The target is a flavodoxin domain-containing protein from Corynebacterium.

Target sequence: MIHIRFHSVYGSTKYYAEALAQAVGALSIEALDVPIPSDGLPVVILSPVHGPSIAGIKVAQRYHETHPIALVAVGMTLLDVAQKRDQMRSSAPEDCARFYLPGRLDYSQLNPAHRAAMTSLVAFLKAKPLKNANDKSIIVGYNKTVDHVDVDKLKPVIQWAHSAAS

Starting nanobody, numbered sequentially along the chain: EVQLQASGGGFVQPGGSLRLSCAASGSISSIKIVGWFRQAPGKEREFVSAITTGRDSDSYYADSVKGRFTISRDNSKNTVYLQMNSLRAEDTATYYCAPIDTYDIFAIFLYWGQGTQVTVSS

The predicted pose of the binder on its target:
């Protein structure tokens, strides 16, 4: 049994949180700002990748000394690239496990400001003379529903949760 | 929280020049890539130019502005500049500066500020 805390903007983080709860069993599945009981149970924190002030890391910083913590970032970066980058390593508590899961983006769901921002990003990527695989993935996916969600990628998180609960 | 603010727009005749500034509220080196974008009425926002803020400076330009626009930075002033020369009527737009992070594509949403108007008219 674990606690789950998550933030989801476009749905894929919520989907992973619910799948994890079914696989491991959760005493609670709540938003990031809901306090975690002082029961010492493992906590999995799932959030999209958002800039330098990642709210999920703040939750980990608050609870990592009293609960085993796993941080799960969900994003559109290709999985092997994201794993090598390990974006949270420098800001997350050293004793927290870190995972990355591939997400989903449906451009039809973007508000006008977010759509303008994505159009601008894709225009920059097209102007780059040398494009890596991640750049190409973003360009190809522009203005489409891109669904990289894969529940099999939860297996390492599930394994961590079982190990931390024993 | 680092915010970017564009300024320096104005009215200019065709063939004229303007210099835009993008000032950061904190250390600009924490924003790995700063980009300039523009949007004319009735058109989609388009990429203009970008510069890296690290030790080595790489500059990128849209084809439509190559040879006319020059991007530069002064990390000590936490500012990126866009020198626009040989301006044409088609350069008329609101110009924006924003962070670019291809590994955190939603970061641009956090720093998308007001733009500065450039109008090229005889």
């Amino acid at each position: 049994m674990i606690h789950i805390r998550f933030h989801s903007v476009y749905g894929s983080t919520k989907y992973y949180a619910e799948a994890l709860a079914q696989a491991v069993g959760a005493l609670s599945i709540e938003a990031l700002d809901v306090p975690i009981p002082s029961d010492g149970l493992p906590v999995v924190i799932l959030s999209p990748v958002h800039g330098p002030s990642i709210a999920g890391i703040k939750v980990a910083q608050r609870y990592h000394e009293t609960h085993p913590i796993a941080l799960v970032a969900v994003g559109m970066t290709l999985l092997d690239v994201a794993q090598k980058r390990d974006q949270m390593r420098s800001s997350a508590p050293e004793d927290c496990a870190r995972f990355y899961l591939p997400g989903r983006l449906d451009y039809s769901q973007l508000n006008p400001a977010h759509r303008a921002a994505m159009t601008s990003l894709v225009a920059f990527l097209k102007a780059k003379p040398l494009k890596n695989a991640n750049d190409k993935s973003i360009i190809v996916g522009y203005n489409k529903t891109v669904d990289h969600v894969d529940v099999d990628k939860l297996k390492p998180v599930i394994q961590w949760a079982h190990s931390a609960a024993s | 929280e680092v915010q970017l603010q564009a300024s320096g727009g104005g009215f200019v005749q065709p063939g004229g020049s303007l210099r835009l500034s993008c000032a950061a509220s904190g250390s600009i080196s924490s924003i790995k890539i700063v980009g300039w974008f523009r949007q004319a009425p009735g058109k989609e926002r388009e990429f203009v130019s970008a510069i890296t803020t690290g030790r080595d400076s790489d500059s990128y330009y849209a084809d439509s502005v190559k040879g006319r626009f020059t991007i530069s930075r002064d990390n000590s002033k936490n500012t990126v500049y866009l020198q626009m020369n040989s301006l044409r009527a088609e350069d008329t737009a609101t110009y924006y500066c924003a962070p670019i992070d291809t590994y955190d594509i939603f970061a641009i949403f956090l720093y998308w500020g007001q733009g500065t108007q450039v109008t090229v008219s005889s």

Nothing here was tested at the bench: the structures are computed, and every effect on binding is a model's prediction.

Trial 1 makes two substitutions in CDR3 of the binder, Y to D at position 103 and I to V at position 105. In the parent sequence, Y103 lies against V81, R85 and N134 of the target and hydrogen-bonds to N132, while I105 sits in a greasy pocket formed by M76, M118, L121 and I138. The Y103D, I105V variant is predicted to bind the target worse, so the parent sequence is kept. The model settles on no reliable placement for either new side chain. Aspartate is probably too short and too polar to replace the tyrosine ring against V81, though the pair of changes cannot be separated.

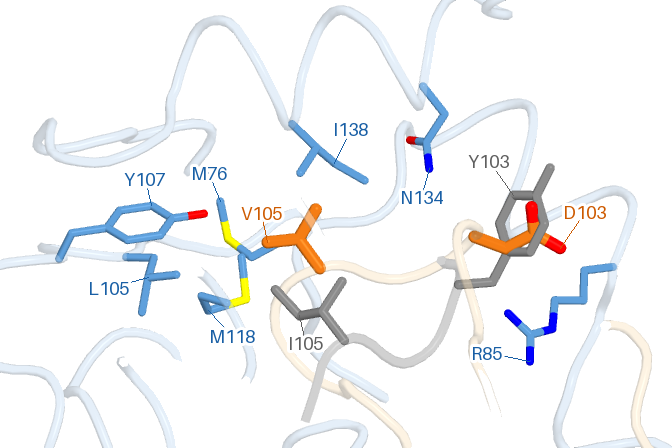
Close-up of Y103D and I105V near target residues M76, R85, M118, N134 and I138, with the old side chains gray, the new ones orange and the target's residues blue. In every panel, a dashed line is a polar contact in that particular model; only those that persist from model to model count as bonds in the text.

Trial 2 substitutes D to L at position 101, also in CDR3. D101 has only a marginal contact with the target, at R85. The complex between the target and the D101L variant is predicted to bind less tightly than the running best, and the parent sequence stands. L101 has no dependable modelled position, so the contacts say little. One plausible reason is the loss of a negative charge close to the positive R85.

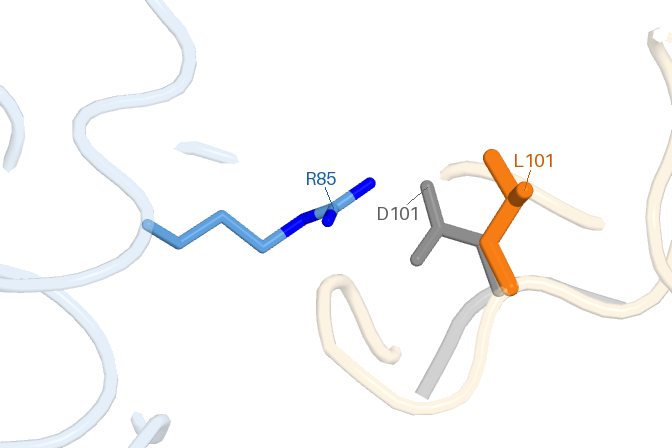
Close-up of D101L beside target residue R85.

Trial 3 substitutes D to N at position 104. The aspartate rests on V49 and H50 in a target loop, and its side chain hydrogen-bonds to the backbone of G51. Binding-wise, the D104N variant is predicted to be essentially unchanged, and it is not carried forward. N104 keeps the hydrogen bond to G51 and touches V49 and G51. Nearby, F106 gains contacts with L110, H114 and M118, whereas T102 loses L125, Y103 loses its hydrogen bond to N132 and F109 loses M118. Asparagine is close to aspartate in size and can still hydrogen-bond, which probably explains why so little changes.

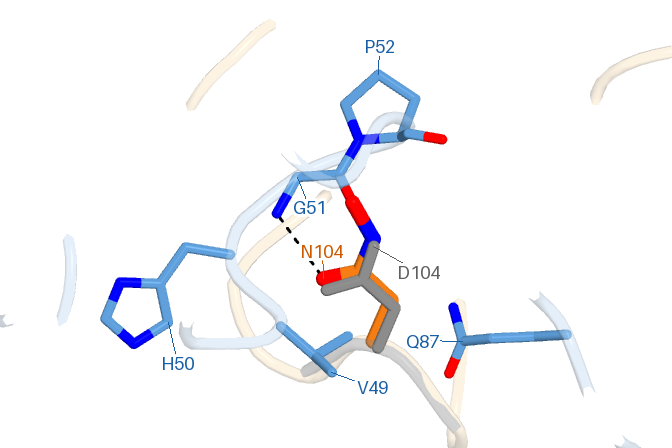
Close-up of D104N near target residues V49, H50, G51, P52 and Q87.

Trial 4 pairs I to L at position 100 with D to A at position 104. I100 contacts F124 on a target helix; D104 has the contacts just described. I100L with D104A in the binder: predicted to be on par with the running best, so the parent sequence remains. L100 now only grazes L121. A104 still touches V49 and G51 but has lost the hydrogen bond, and the binder's L110 picks up H50. The hydrogen bond at position 104 may therefore matter little in this setting, unless the leucine offsets its loss.

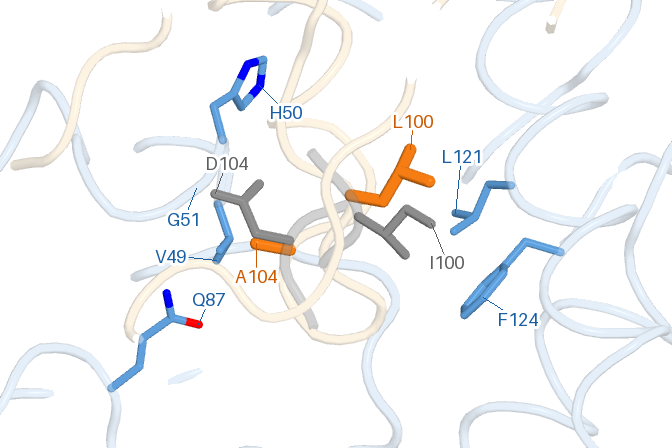
Close-up of I100L and D104A near target residues V49, H50, G51, L121 and F124.

Trial 5 changes I to L at position 108 and L to Y at position 110, both in CDR3. I108 touches A117 on a target helix, and L110 has no steady contact with the target. Relative to the running best, I108L with L110Y is predicted to favor complex formation, and the double variant becomes the parent sequence. L108 reaches L121 as well as A117, and Y110 settles on G51 and P52. The gain probably reflects added nonpolar and aromatic contact, but the trial does not show which substitution supplies it.

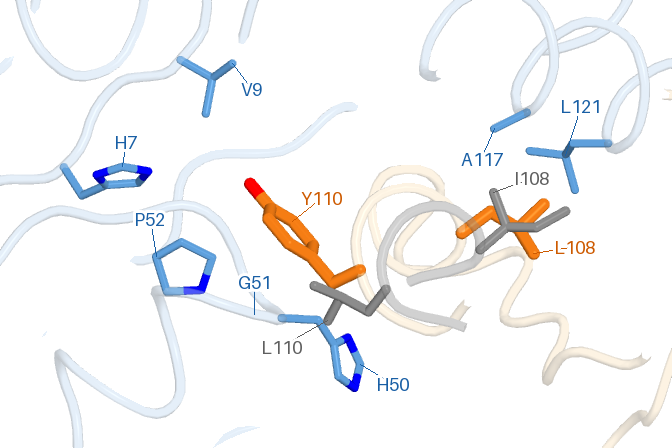
Close-up of I108L and L110Y near target residues H50, G51, P52, A117 and L121.

Trial 6 combines I to L at position 100 with T to N at position 102. I100 lies on F124; T102 contacts L125, and its backbone hydrogen-bonds to N134. The I100L, T102N variant is predicted to bind the target about as well, and the parent sequence is retained. L100 touches both L121 and F124. N102 gives up L125 but keeps the backbone hydrogen bond and adds another to D135, while F109 gains L110. A polar contact may be compensating for a lost nonpolar one.

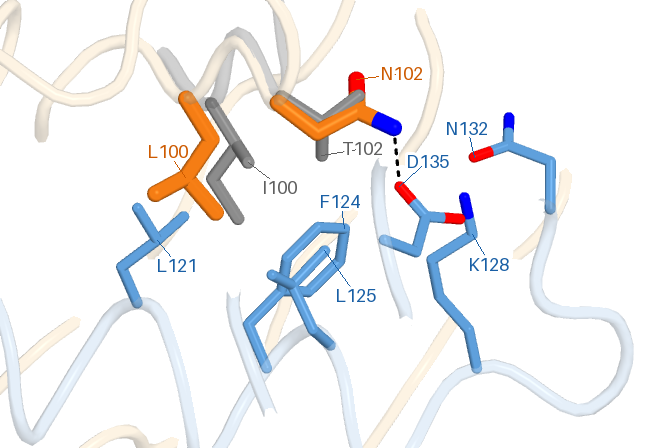
Close-up of I100L and T102N near target residues L121, F124, L125, N132 and D135.

Trial 7 substitutes F to L at position 106 and L to K at position 108. F106 leans on L105, a target strand residue, and L108 covers A117 and L121. The complex between the target and the F106L, L108K variant is predicted to bind far less tightly than the running best; the parent sequence stays. Neither new side chain has a trustworthy modelled position. Lysine probably pays a price for bringing a charge to a nonpolar patch, though the smaller leucine at 106 could share the blame.

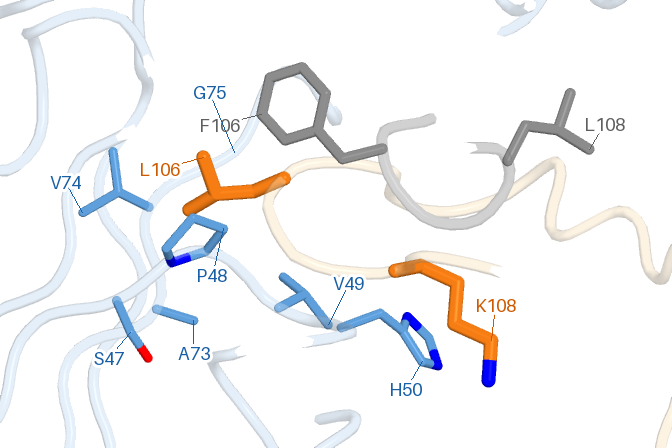
Close-up of F106L and L108K, with the variant laid onto the earlier design's pose, near target residues P48, V49, H50, A73 and V74.

Trial 8 changes T to S at position 102 and Y to W at position 110. T102 touches L125 and holds N134 through its backbone; Y110 rests on G51 and P52. Binding-wise, the T102S, Y110W variant is predicted to be impaired, and the parent sequence is unchanged. S102 keeps the backbone hydrogen bond and gains one to D135 but loses L125. W110 shifts to V9 and H50, leaving G51 and P52. The larger indole may not fit where the tyrosine did, though the serine's part is unresolved.

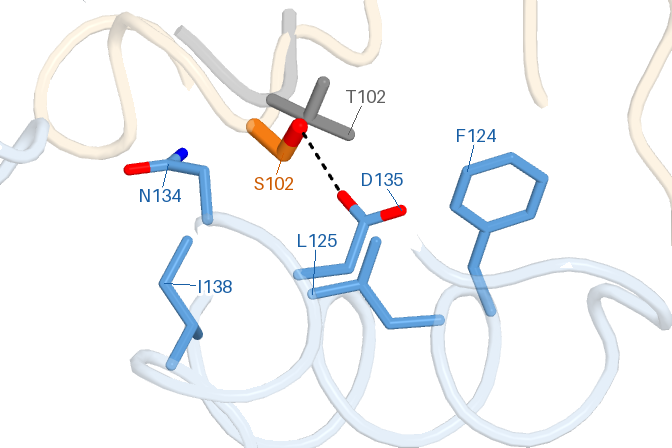
Close-up of T102S near target residues F124, L125, N134, D135 and I138.

Trial 9 substitutes T to Y at position 102 and F to V at position 106. The threonine again contacts L125 and N134, and the phenylalanine L105. T102Y with F106V in the binder: predicted to be a far poorer binder than the running best, so it is dropped. The model places neither new residue with confidence. Tyrosine may be too bulky at 102, and valine lacks the ring that covers L105; the two effects remain entangled.

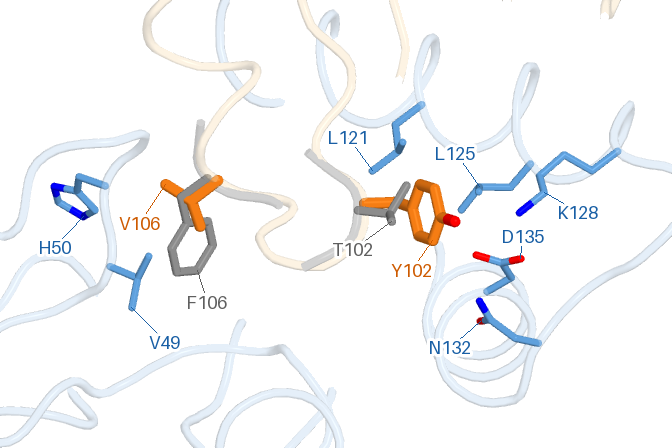
Close-up of T102Y and F106V near target residues V49, H50, L121, L125 and N132.

Trial 10 changes Y to W at position 103 and I to L at position 105. Y103 contacts V81, R85 and N134, hydrogen-bonds to N132 and, through its backbone, to T77. I105 fills the pocket of M76, M118, L121 and I138. Relative to the running best, Y103W with I105L is predicted to disfavor complex formation, and the parent sequence holds. W103 keeps T77, V81 and R85 but loses N132 and N134. The binder's L105 keeps its pocket and adds the target's L105. F106 gains H50, D104 loses a hydrogen bond to the backbone of H50, and F109 loses A117. The bulkier tryptophan may fit less well beside N134, but the shared trial leaves this open.

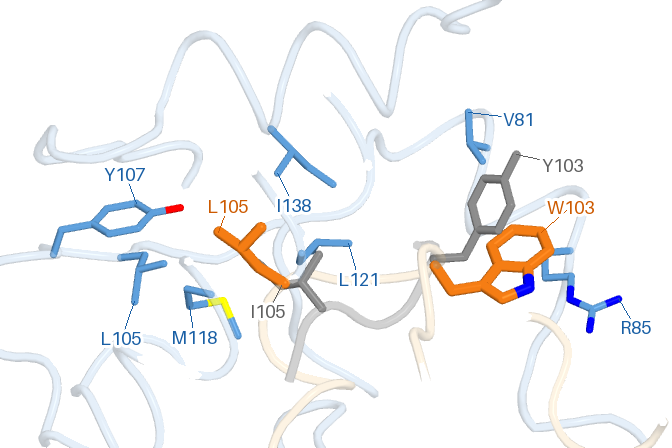
Close-up of Y103W and I105L near target residues V81, R85, L105, M118 and I138.

Trial 11 joins D to L at position 101 with Y to Q at position 110. D101 makes only slight contact with H50 and Q87, and Y110 lies on G51 and P52. The D101L, Y110Q variant is predicted to bind the target far worse, and the parent sequence is kept. No confident placement emerges for either residue. Glutamine lacks the aromatic ring that meets P52, a likely cost, while D101L was already unfavorable alone in the earlier parent.

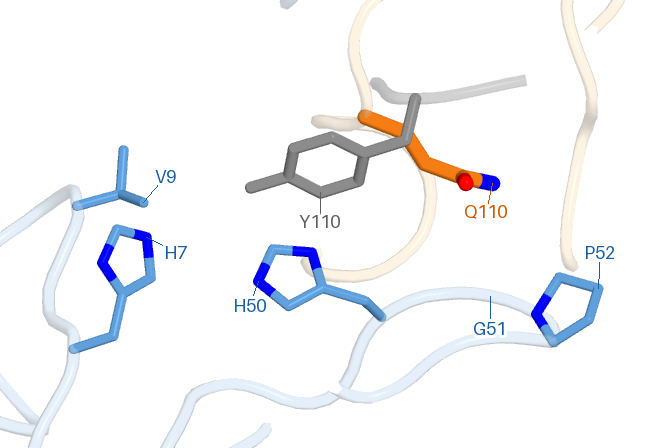
Close-up of Y110Q near target residues H7, V9, H50, G51 and P52.

Trial 12 substitutes I to V at position 33, in CDR1. I33 contacts F124. The complex between the target and the I33V variant is predicted to bind about as tightly as the running best, so the parent sequence stays. V33 makes the same contact, presumably because a slightly smaller nonpolar side chain still reaches the ring.

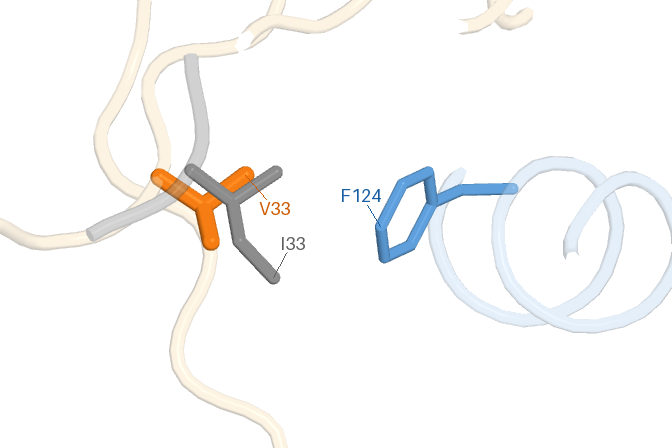
Close-up of I33V beside target residue F124.

Trial 13 places A to E at position 107 alongside Y to W at position 110. A107 comes only marginally near H50; Y110 covers G51 and P52. Binding-wise, the A107E, Y110W variant is predicted to be severely impaired, and it is not adopted. Neither side chain is modelled reliably. The added size and charge at 107 may be hard to accommodate, but tryptophan at 110 is an equally open suspect.

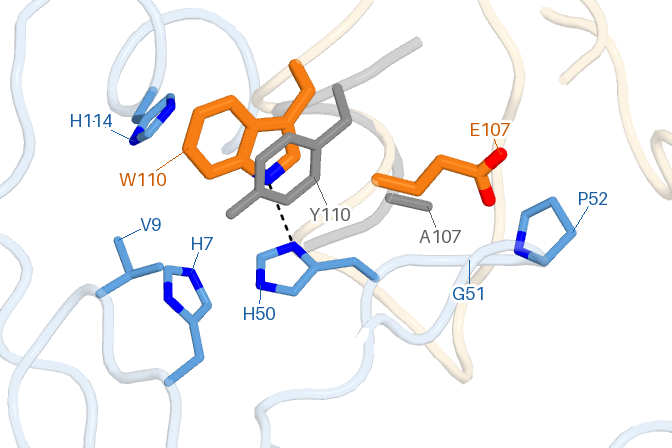
Close-up of A107E and Y110W near target residues V9, H50, G51, P52 and H114.

Trial 14 changes A to F at position 50, in CDR2, and F to R at position 106. A50 touches F124, and F106 touches L105. A50F with F106R in the binder: predicted to be a far poorer binder than the running best, leaving the parent sequence in place. Both new residues lack a confident pose. Arginine probably suits the nonpolar L105 badly, and phenylalanine may crowd position 50; the trial cannot apportion the loss.

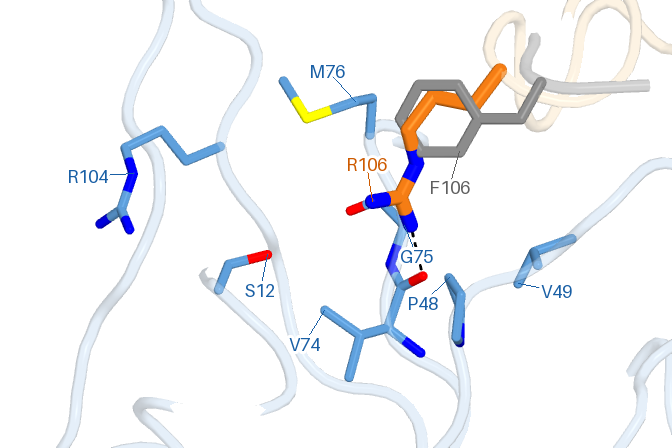
Close-up of F106R near target residues P48, V49, V74, M76 and R104.

Trial 15 substitutes F to A at position 109. F109 lies against H114, A117 and M118 on a target helix. Relative to the running best, F109A is predicted to favor complex formation strongly, and it becomes the parent sequence. A109 touches only A113. Elsewhere, F47 gains A127, D104 gains G51 and F106 gains Y10, while Y103 loses its hydrogen bond to N132 and D104 loses its contact and hydrogen bond with H50. These contacts do not account for so large a gain; relief of crowding by the smaller side chain is one possibility.

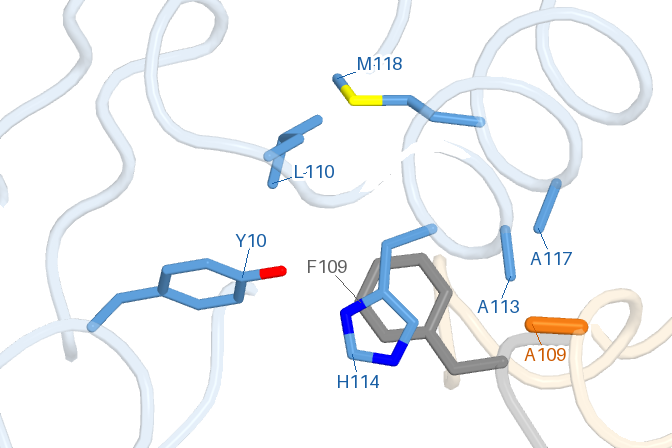
Close-up of F109A near target residues Y10, A113, H114, A117 and M118.

Trial 16 combines I to Y at position 33 with D to N at position 104. I33 contacts F124; D104 touches V49 and G51 and hydrogen-bonds to the backbone of G51. The I33Y, D104N variant is predicted to bind the target better and is carried forward as the parent sequence. Y33 keeps F124 and adds a hydrogen bond to K128. N104 touches V49 and H50 and hydrogen-bonds to the backbone of both H50 and G51, while I105 gains the target's L105. Tyrosine's mix of ring and hydroxyl plausibly helps, since D104N alone made little difference in an earlier parent.

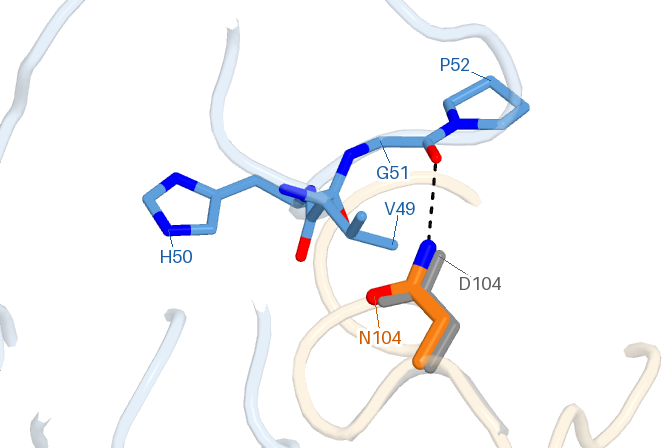
Close-up of D104N near target residues V49, H50, G51 and P52.

Trial 17 substitutes Y to R at position 33 and Y to L at position 110. Y33 contacts F124 and hydrogen-bonds to K128; Y110 covers H50, G51 and P52 and hydrogen-bonds to H114. The complex between the target and the Y33R, Y110L variant is predicted to bind far less tightly than the running best, and the parent sequence is retained. R33 keeps only F124, and L110 only G51 and P52. E1 gains P52, N104 gains G51 and F106 gains M118, but Y103 loses T77, N104 loses its hydrogen bond to H50 and I105 loses L105. Arginine probably sits poorly near the like-charged K128, and leucine cannot replace tyrosine's hydrogen bond.

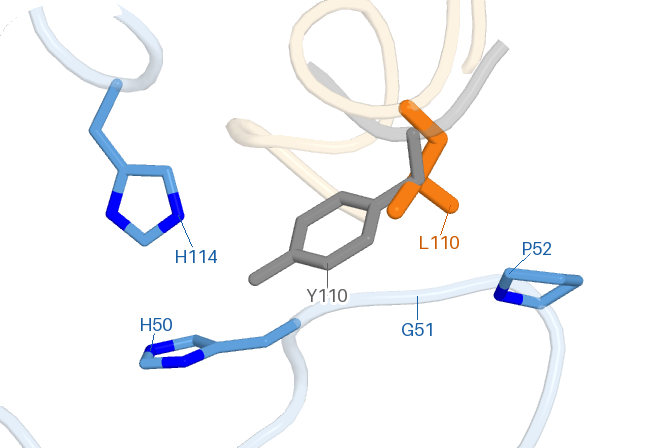
Close-up of Y110L near target residues H50, G51, P52 and H114.

The overall best is the product of trial 16, predicted to bind far better than the starting nanobody. It carries I33Y, D104N, I108L, F109A and L110Y.

Final nanobody sequence: EVQLQASGGGFVQPGGSLRLSCAASGSISSIKYVGWFRQAPGKEREFVSAITTGRDSDSYYADSVKGRFTISRDNSKNTVYLQMNSLRAEDTATYYCAPIDTYNIFALAYYWGQGTQVTVSS

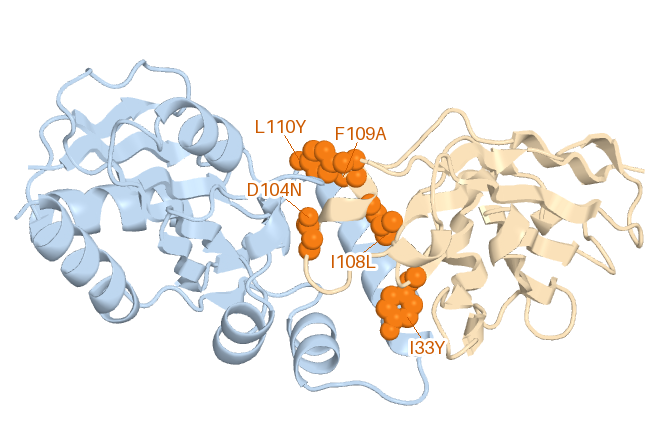
The whole final complex, with the target pale blue, the binder pale orange and the side chains that differ from the start shown as orange spheres.

The predictions favor a binder that lays a largely nonpolar CDR3 along the target helix containing A117, L121 and F124, and anchors its edges with aromatic and polar groups. At position 33, a nonpolar side chain suffices for F124, and tyrosine appears to add something through K128. Position 100 accepts isoleucine or leucine. Position 102 seems to want a small residue, with asparagine tolerated. Tyrosine at 103 and isoleucine at 105 are the best choices seen, though each was tested only alongside the other. Position 104 is forgiving, and asparagine serves well. Phenylalanine at 106, leucine at 108 and tyrosine at 110 look worth keeping, but their replacements always came with a second change. Alanine at 109 has the clearest support, having been tested alone, and D101 is best left in place. What to avoid, with the same caution about paired changes, is charge facing the nonpolar helix or K128, and extra bulk at 102 or 109.